The target was an SCP2 domain-containing protein from Bacillota.

Target sequence: MATHQEIKESLMCFLDNYQKNERLKIMNRDWNRVISILVRDNQSQFTMVLEKGVLEIKEGAAQNPDLTVEADSEVLADLFYGDITPTEPYINGTLKILGSEEDILRLDFISLLIWGE

Starting nanobody, numbered sequentially along its chain: EVQLVESGGGLVQPGGSLRLSCAASGFTLSSYTMSWVRQAPGKGLEWIGRITSRGTTDYNPSLKSLVTISRDNSKNTLYLQMNSLRAEDTATYYCAKHRKGGGSSPGDFSGIQYWGQGTTVTVSS

Modelled complex:
């Protein structure tokens, strides 16, 4: 089980990689969304805010999110460090994403591009 | 230049133990998922296990009781400890570096960017 601090560090890694990616910032310039991240097994909560292409991470869940991402702590930490892809956990139900189909597809595309090596 | 150099292979008696090393250069080992993979003579690749950037390990269920993956980040070195070795464990053992955002599931090698040259372990009386 990963701790609250370990998940926060994984989110900062994700943020760092997002900030380096000008293509993602341009792609998301008109995609303004609030995403709650719920950690199932340690009950940590975070919010990702995308606004005008800028990604920000906050403590706690959003009151009225556009999307909610839920998984166990180790799945989320590994995902945000880029050690796993979201595809298998999403298909088998260990990663749950609530939101519109179009928004979920956008998240999937972001997860593909963020590791642009 | 990324390099992975395995060492520690050789001849070992059945029931014995062996520790393999993988010295990494050209990248920070602890920033990536690393795997051990083996290939017995005339056989396909068999995934042994992996260690994530967080240090979390996962193993092939058939080998889980016999192997341990660890690393020493100060030496940029990955290790594979093998115990209770049998003739069927005779193989060339490779360490492998995964790309970010790639798969690391058992038997899925598509996420691997770089392979070491391998070190040969022979289990024989």
């Amino acid at each position: 089980m990963a701790t609250h601090q370990e998940i926060k560090e994984s989110l900062m890694c994700f943020l760092d990689n997002y900030q380096k990616n000008e293509r993602l910032k341009i792609m998301n310039r008109d995609w303004n969304r609030v995403i709650s991240i719920l950690v199932r097994d340690n009950q940590s909560q975070f919010t990702m805010v995308l606004e005008k292409g800028v990604l920000e991470i906050k403590e706690g869940a959003a009151q009225n999110p556009d999307l909610t991402v839920e998984a166990d702590s180790e799945v989320l930490a590994d995902l945000f460090y880029g050690d796993i892809t979201p595809t298998e956990p999403y298909i088998n139900g260990t990663l749950k994403i609530l939101g519109s189909e179009e928004d979920i597809l956008r998240l999937d595309f972001i997860s593909l591009l963020i590791w642009g090596e | 230049e990324v390099q992975l150099v395995e060492s520690g292979g050789g001849l070992v008696q059945p029931g014995g133990s062996l520790r393999l090393s993988c010295a990494a250069s050209g990248f920070t080992l602890s920033s990536y998922t690393m795997s051990w993979v083996r290939q017995a003579p005339g056989k396909g690749l068999e995934w042994i296990g992996r260690i994530t950037s967080r240090g979390t390990t996962d193993y092939n269920p058939s080998l889980k009781s016999l192997v341990t993956i660890s690393r020493d980040n100060s030496k940029n070195t990955l290790y594979l400890q093998m115990n209770s070795l049998r003739a069927e464990d005779t193989a060339t053992y490779y360490c492998a570096k995964h790309r970010k955002g790639g798969g690391s599931s058992p038997g899925d090698f598509s996420g691997i960017q770089y392979w070491g040259q391998g070190t040969t372990v022979t289990v024989s009386s």

All structures and binding effects described here were predicted by computation, and none was measured in a laboratory.

The first round, Tyr32Arg + Arg99His + Gly101Tyr, was strongly disfavored by the calculation, so the starting design remained the baseline. In CDR3, Gly101 had formed a backbone-to-backbone hydrogen bond with target Gly82, whereas the other two residues only grazed the target. The variant could not be placed reliably, perhaps because a tyrosine ring crowded that close approach.

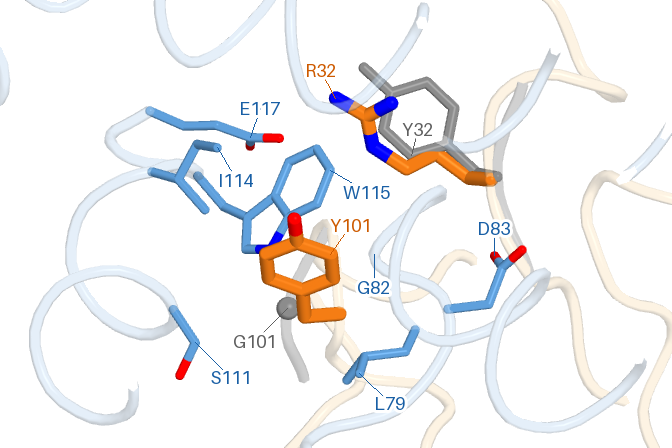
Gly101Tyr and Tyr32Arg overlaid on the earlier pose near target Gly82, Asp83 and Trp115, with old side chains gray, new ones orange and target residues blue. The close-ups each come from a single predicted structure, whose polar contacts are dashed; the discussion ignores those that don't recur across predictions.

Arg50His + Ser53Met + Gly101Glu was predicted to weaken binding greatly and gave no dependable complex. Besides replacing Gly101, it removed the CDR2 hydroxyl of Ser53, which had hydrogen-bonded to target Asp83. Methionine's side chain cannot supply that bond, though the damage could not be assigned to one mutation.

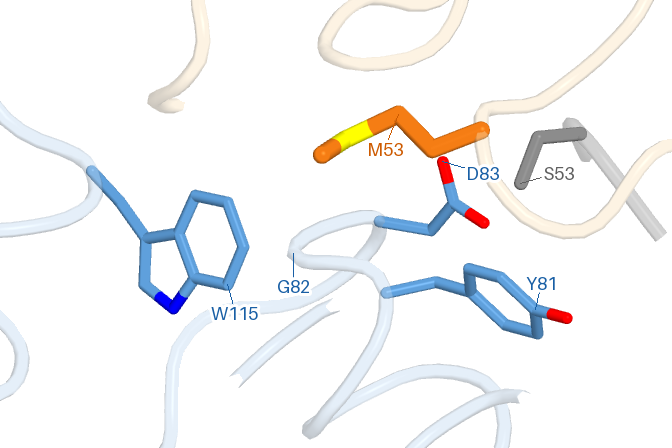
Ser53Met beside target Tyr81, Gly82, Asp83 and Trp115.

Ser31Glu + Lys100Gly + Gln113Glu was predicted to be highly deleterious, leaving the binding mode unresolved. Of these residues, only Lys100 in CDR3 had steadily engaged the target, bonding to its Tyr81 backbone and resting against its Gly82 and Trp115. Losing that long side chain was a plausible cause.

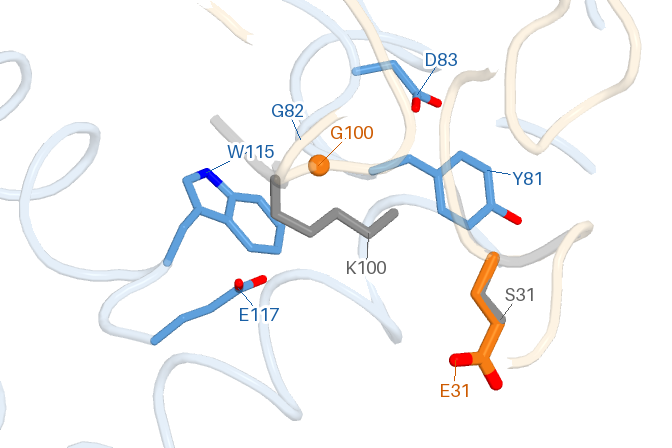
Lys100Gly and Ser31Glu overlaid on the earlier pose near target Tyr81, Gly82 and Trp115.

The calculation heavily disfavored Arg50Thr + Thr56Tyr + Gly103Gln. The original residues had only brushed the target, at Asp83 and Ile84, at Glu74, and at Thr85, respectively. Such light contacts did not explain why no trustworthy complex emerged.

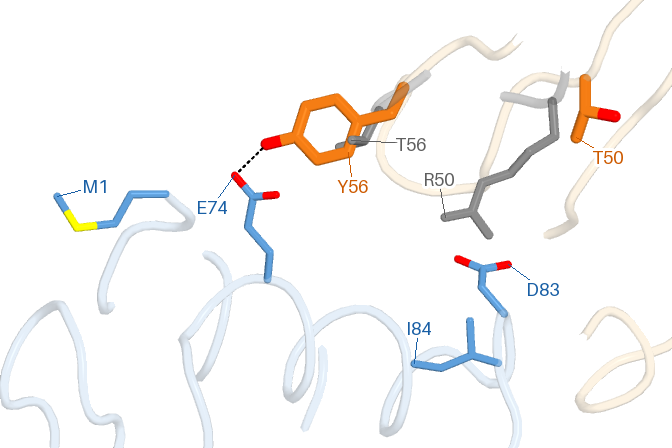
Thr56Tyr and Arg50Thr with target Met1, Glu74, Asp83 and Ile84.

Ser53Thr, tried alone, was predicted to strengthen binding and entered the baseline. Threonine preserved both the backbone and side-chain hydrogen bonds to target Asp83 while adding packing against target Tyr81. Its extra methyl group probably supplied a nonpolar contact without sacrificing the hydroxyl.

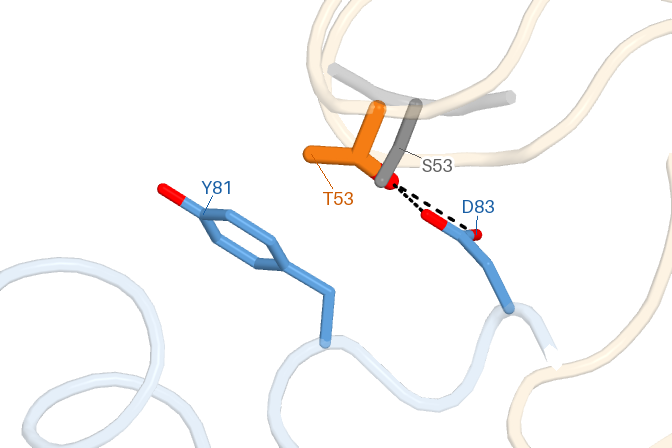
Ser53Thr beside target Tyr81 and Asp83.

Gly101Arg sharply weakened predicted binding, and the nanobody had no convincing placement. This round showed that replacing Gly101 could be damaging by itself. Glycine's small size and backbone freedom likely let CDR3 come close enough to bond with target Gly82.

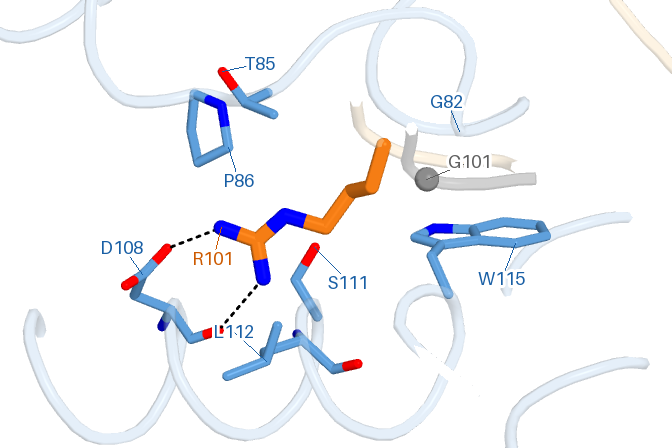
Gly101Arg among target residues including Gly82, Ser111, Leu112 and Trp115.

Thr53Trp + Gly101Met + Ser104Arg was strongly disfavored by the calculation, with no reliable structure to inspect. Thr53 had contacted target Tyr81 and Asp83, and Ser104 in CDR3 had bonded to the backbone of that aspartate. Bulk at either position may have hurt, but losing Gly101 could have sufficed.

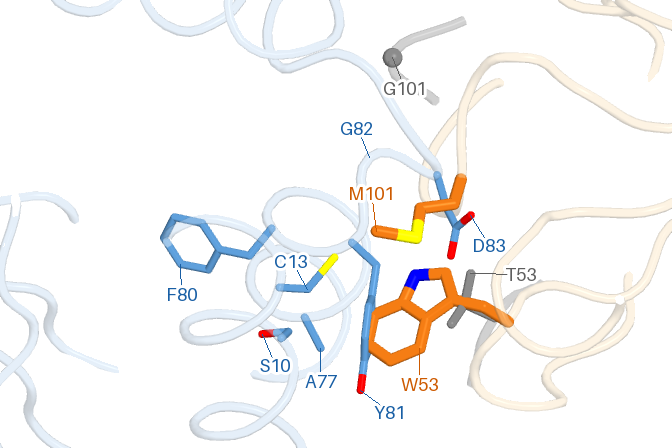
Gly101Met and Thr53Trp overlaid on the earlier pose near target Tyr81, Gly82 and Asp83.

Thr33Ile + Arg50Tyr + Gly102Ser was predicted to be roughly neutral and was not kept. In CDR1, position 33 exchanged its hydrogen bond to target Asp83 for packing against it. The nanobody shifted, and its Gly103 gained a backbone-to-backbone bond with the same aspartate, possibly offsetting the loss.

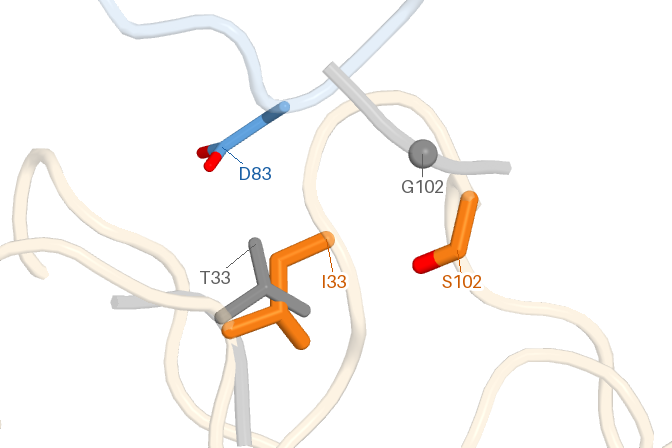
Gly102Ser and Thr33Ile around target Asp83.

The calculation favored Thr33Ala + Thr56Ser + Phe109Leu, and all three were carried forward. Ala33 gave up the hydrogen bond to target Asp83, while positions 56 and 109 had no stable target contact before or after. The gains lay elsewhere: Lys100 formed a salt bridge with target Asp83, Arg50 bonded to that residue's backbone, and Arg54 settled against target Asp78. A smaller residue at 33 may have made room for the basic side chains, although no variant isolated it.

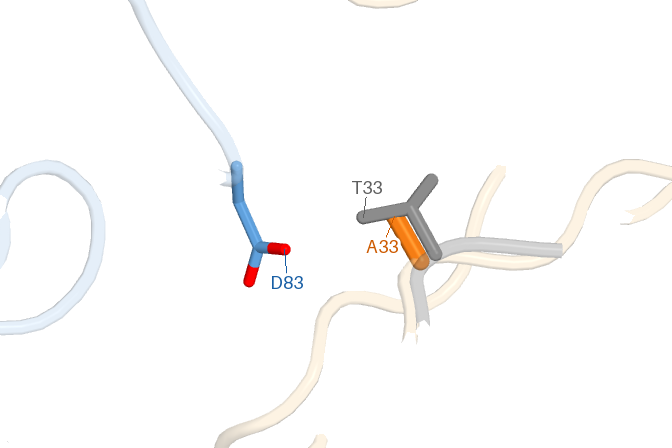
Thr33Ala beside target Asp83.

His98Ile was predicted to be deleterious and was dropped. Neither side chain at this CDR3 position held a steady contact with the target, yet Arg54 lost its packing against target Asp78, suggesting an indirect effect on how the loops sat.

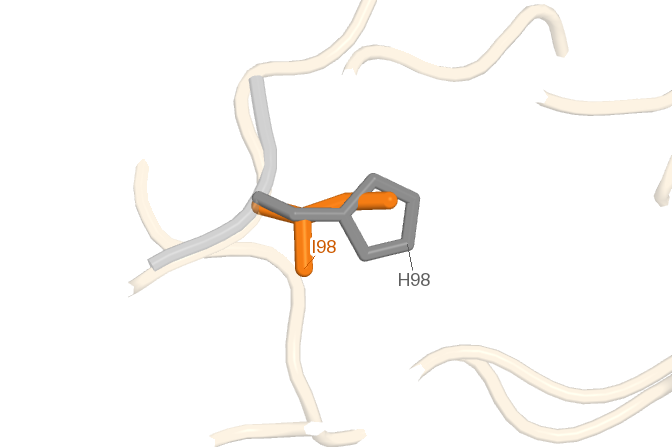
His98Ile, with no target residue near enough to draw.

With Arg54Asn + Lys100Arg + Gly101Tyr, predicted binding fell steeply and no credible complex was found. Arg54 in CDR2 had formed salt bridges with target Glu74 and Asp78, which neutral asparagine cannot reproduce. Because Gly101 also changed, the round could not show whether arginine would substitute for Lys100.

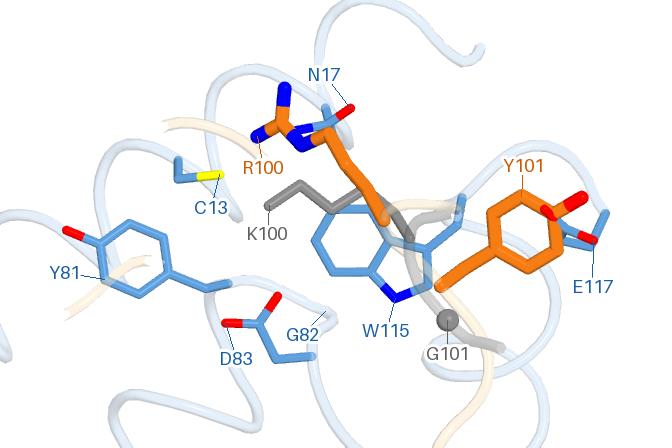
Gly101Tyr and Lys100Arg overlaid on the earlier pose near target Tyr81, Gly82, Asp83 and Trp115.

Thr52Ser + His98Ile + Gly103Ala was predicted to be beneficial and became the baseline. Position 103 went from a glancing contact to a backbone-to-backbone hydrogen bond with target Thr85, while Ser52 and Ile98 touched the target only lightly. The CDR2 arginines also changed partners. Arg50 left the backbone of target Asp83 for a salt bridge with target Asp78, and Arg54 released Asp78 to pair with target Glu6 and lie against target Ala2. Since His98Ile alone had been disfavored, the benefit presumably depended on one or both of its companions.

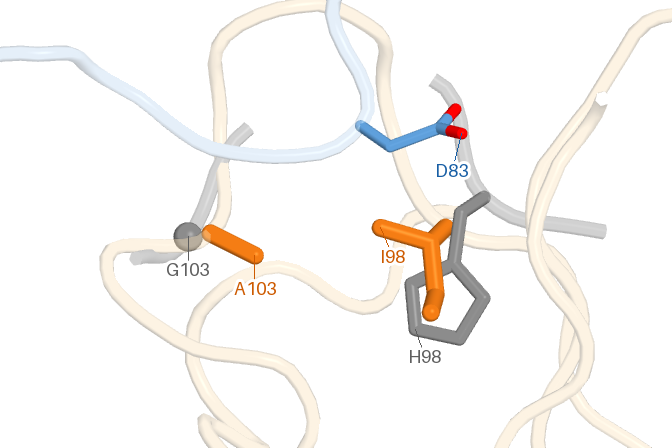
Gly103Ala and His98Ile with target Asp83.

Arg99Lys left predicted binding essentially unchanged and was not adopted. Both side chains merely skimmed target Gly82, so exchanging one positive residue for another probably had little to disturb.

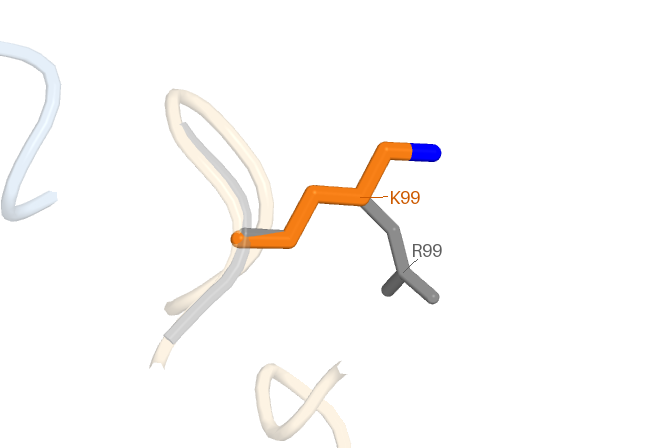
Arg99Lys, with no target residue within drawing range.

Ser56Thr + Ile98His + Ala103Gly was predicted to weaken binding, so the baseline stood. These reversions removed the backbone bond to target Thr85 and Ala33's packing against target Asp83, and Arg54 took target Asp78 back from Arg50. This supported the value of the baseline arrangement without singling out one mutation.

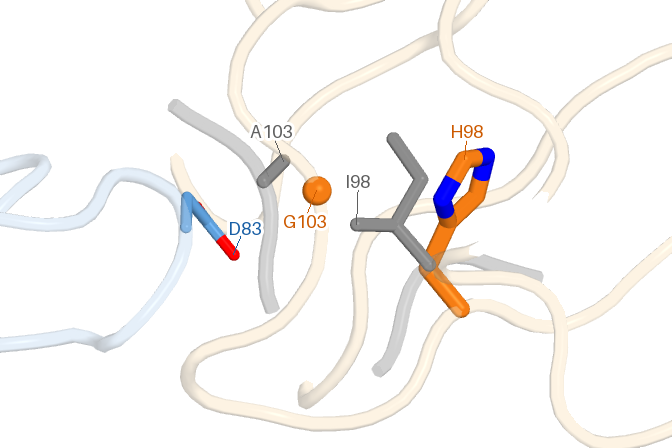
Ala103Gly and Ile98His with target Asp83.

The calculation strongly disfavored Ser56Tyr + Arg99Asn + Ala103Tyr. Tyr103 only grazed the target loop from Asp83 to Thr85 and lacked alanine's backbone bond, while positions 56 and 99 stayed peripheral. Arg50 again lost its salt bridge to target Asp78. Alanine may suit position 103 by being less flexible than glycine yet small enough to fit, though it was never varied alone.

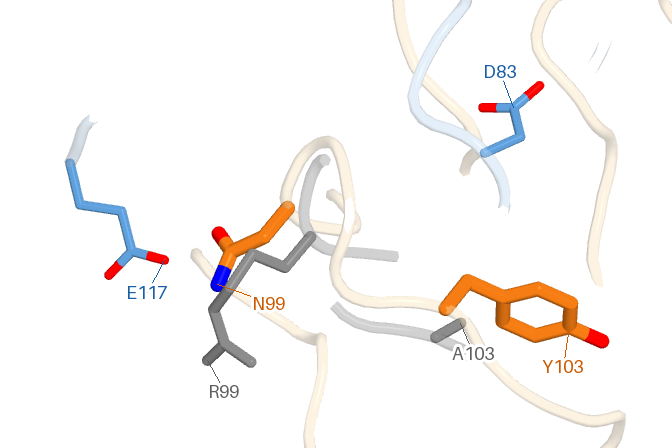
Ala103Tyr and Arg99Asn with target Asp83 and Glu117.

Ile98Asp + Ser104Tyr + Ser105Tyr was predicted to be severely deleterious, and the nanobody's placement became uncertain. Ser104 had hydrogen-bonded to target Glu88, with Ser105 lying nearby. Two aromatic rings may have crowded this stretch, and Asp98 may have repelled target Asp83.

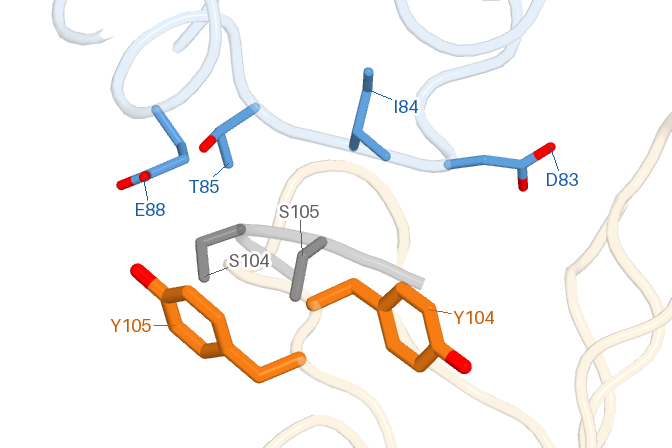
Ser104Tyr and Ser105Tyr near target Asp83, Ile84, Thr85 and Glu88.

Arg50Gln + Thr53Arg + Gly101Gln was heavily disfavored by the calculation and yielded no well-defined complex. It removed the charge paired with target Asp78, the hydroxyl bonded to target Asp83 and the glycine facing target Gly82. Any of these losses could have contributed.

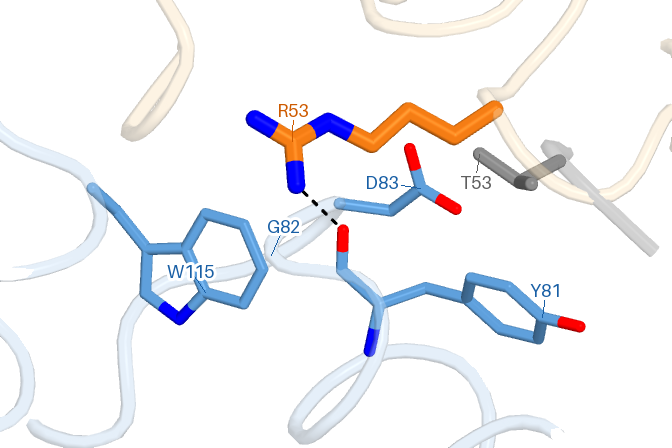
Thr53Arg beside target Tyr81, Gly82, Asp83 and Trp115.

The best design overall carried Thr33Ala + Thr52Ser + Ser53Thr + Thr56Ser + His98Ile + Gly103Ala + Phe109Leu. The calculation favored it over the start by a wide margin and modelled its interface with confidence.

Final sequence: EVQLVESGGGLVQPGGSLRLSCAASGFTLSSYAMSWVRQAPGKGLEWIGRISTRGSTDYNPSLKSLVTISRDNSKNTLYLQMNSLRAEDTATYYCAKIRKGGASSPGDLSGIQYWGQGTTVTVSS

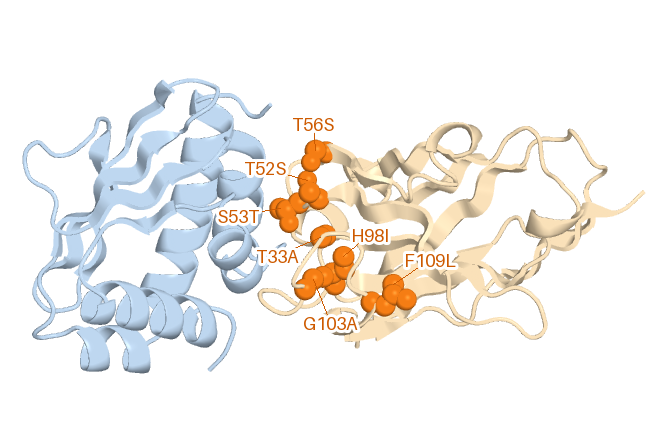
The whole final complex, with the target pale blue, the nanobody pale orange and side chains that differ from the start as orange spheres.

Against this target, the predictions favored a binder that fitted closely around the Gly82 to Thr85 loop and met the nearby acidic residues with positive charge. Nanobody Arg50 paired with target Asp78, Arg54 with target Glu6 and Glu74, and Lys100 with target Asp83 while also lying against target Trp115. Position 53 was best served by threonine, which combined a hydroxyl for target Asp83 with packing against target Tyr81.

Elsewhere the predictions favored small residues: glycine at 101 and alanine at 103 for backbone bonds to the target loop, alanine at 33 against target Asp83, and serine at 104 for target Glu88. Of these preferences, only those at 53 and 101 rested on single mutations. The clearest change to avoid was replacing Gly101, and the combined rounds also argued against removing the interface's positive charges or putting bulky side chains at 53, 103 or 104.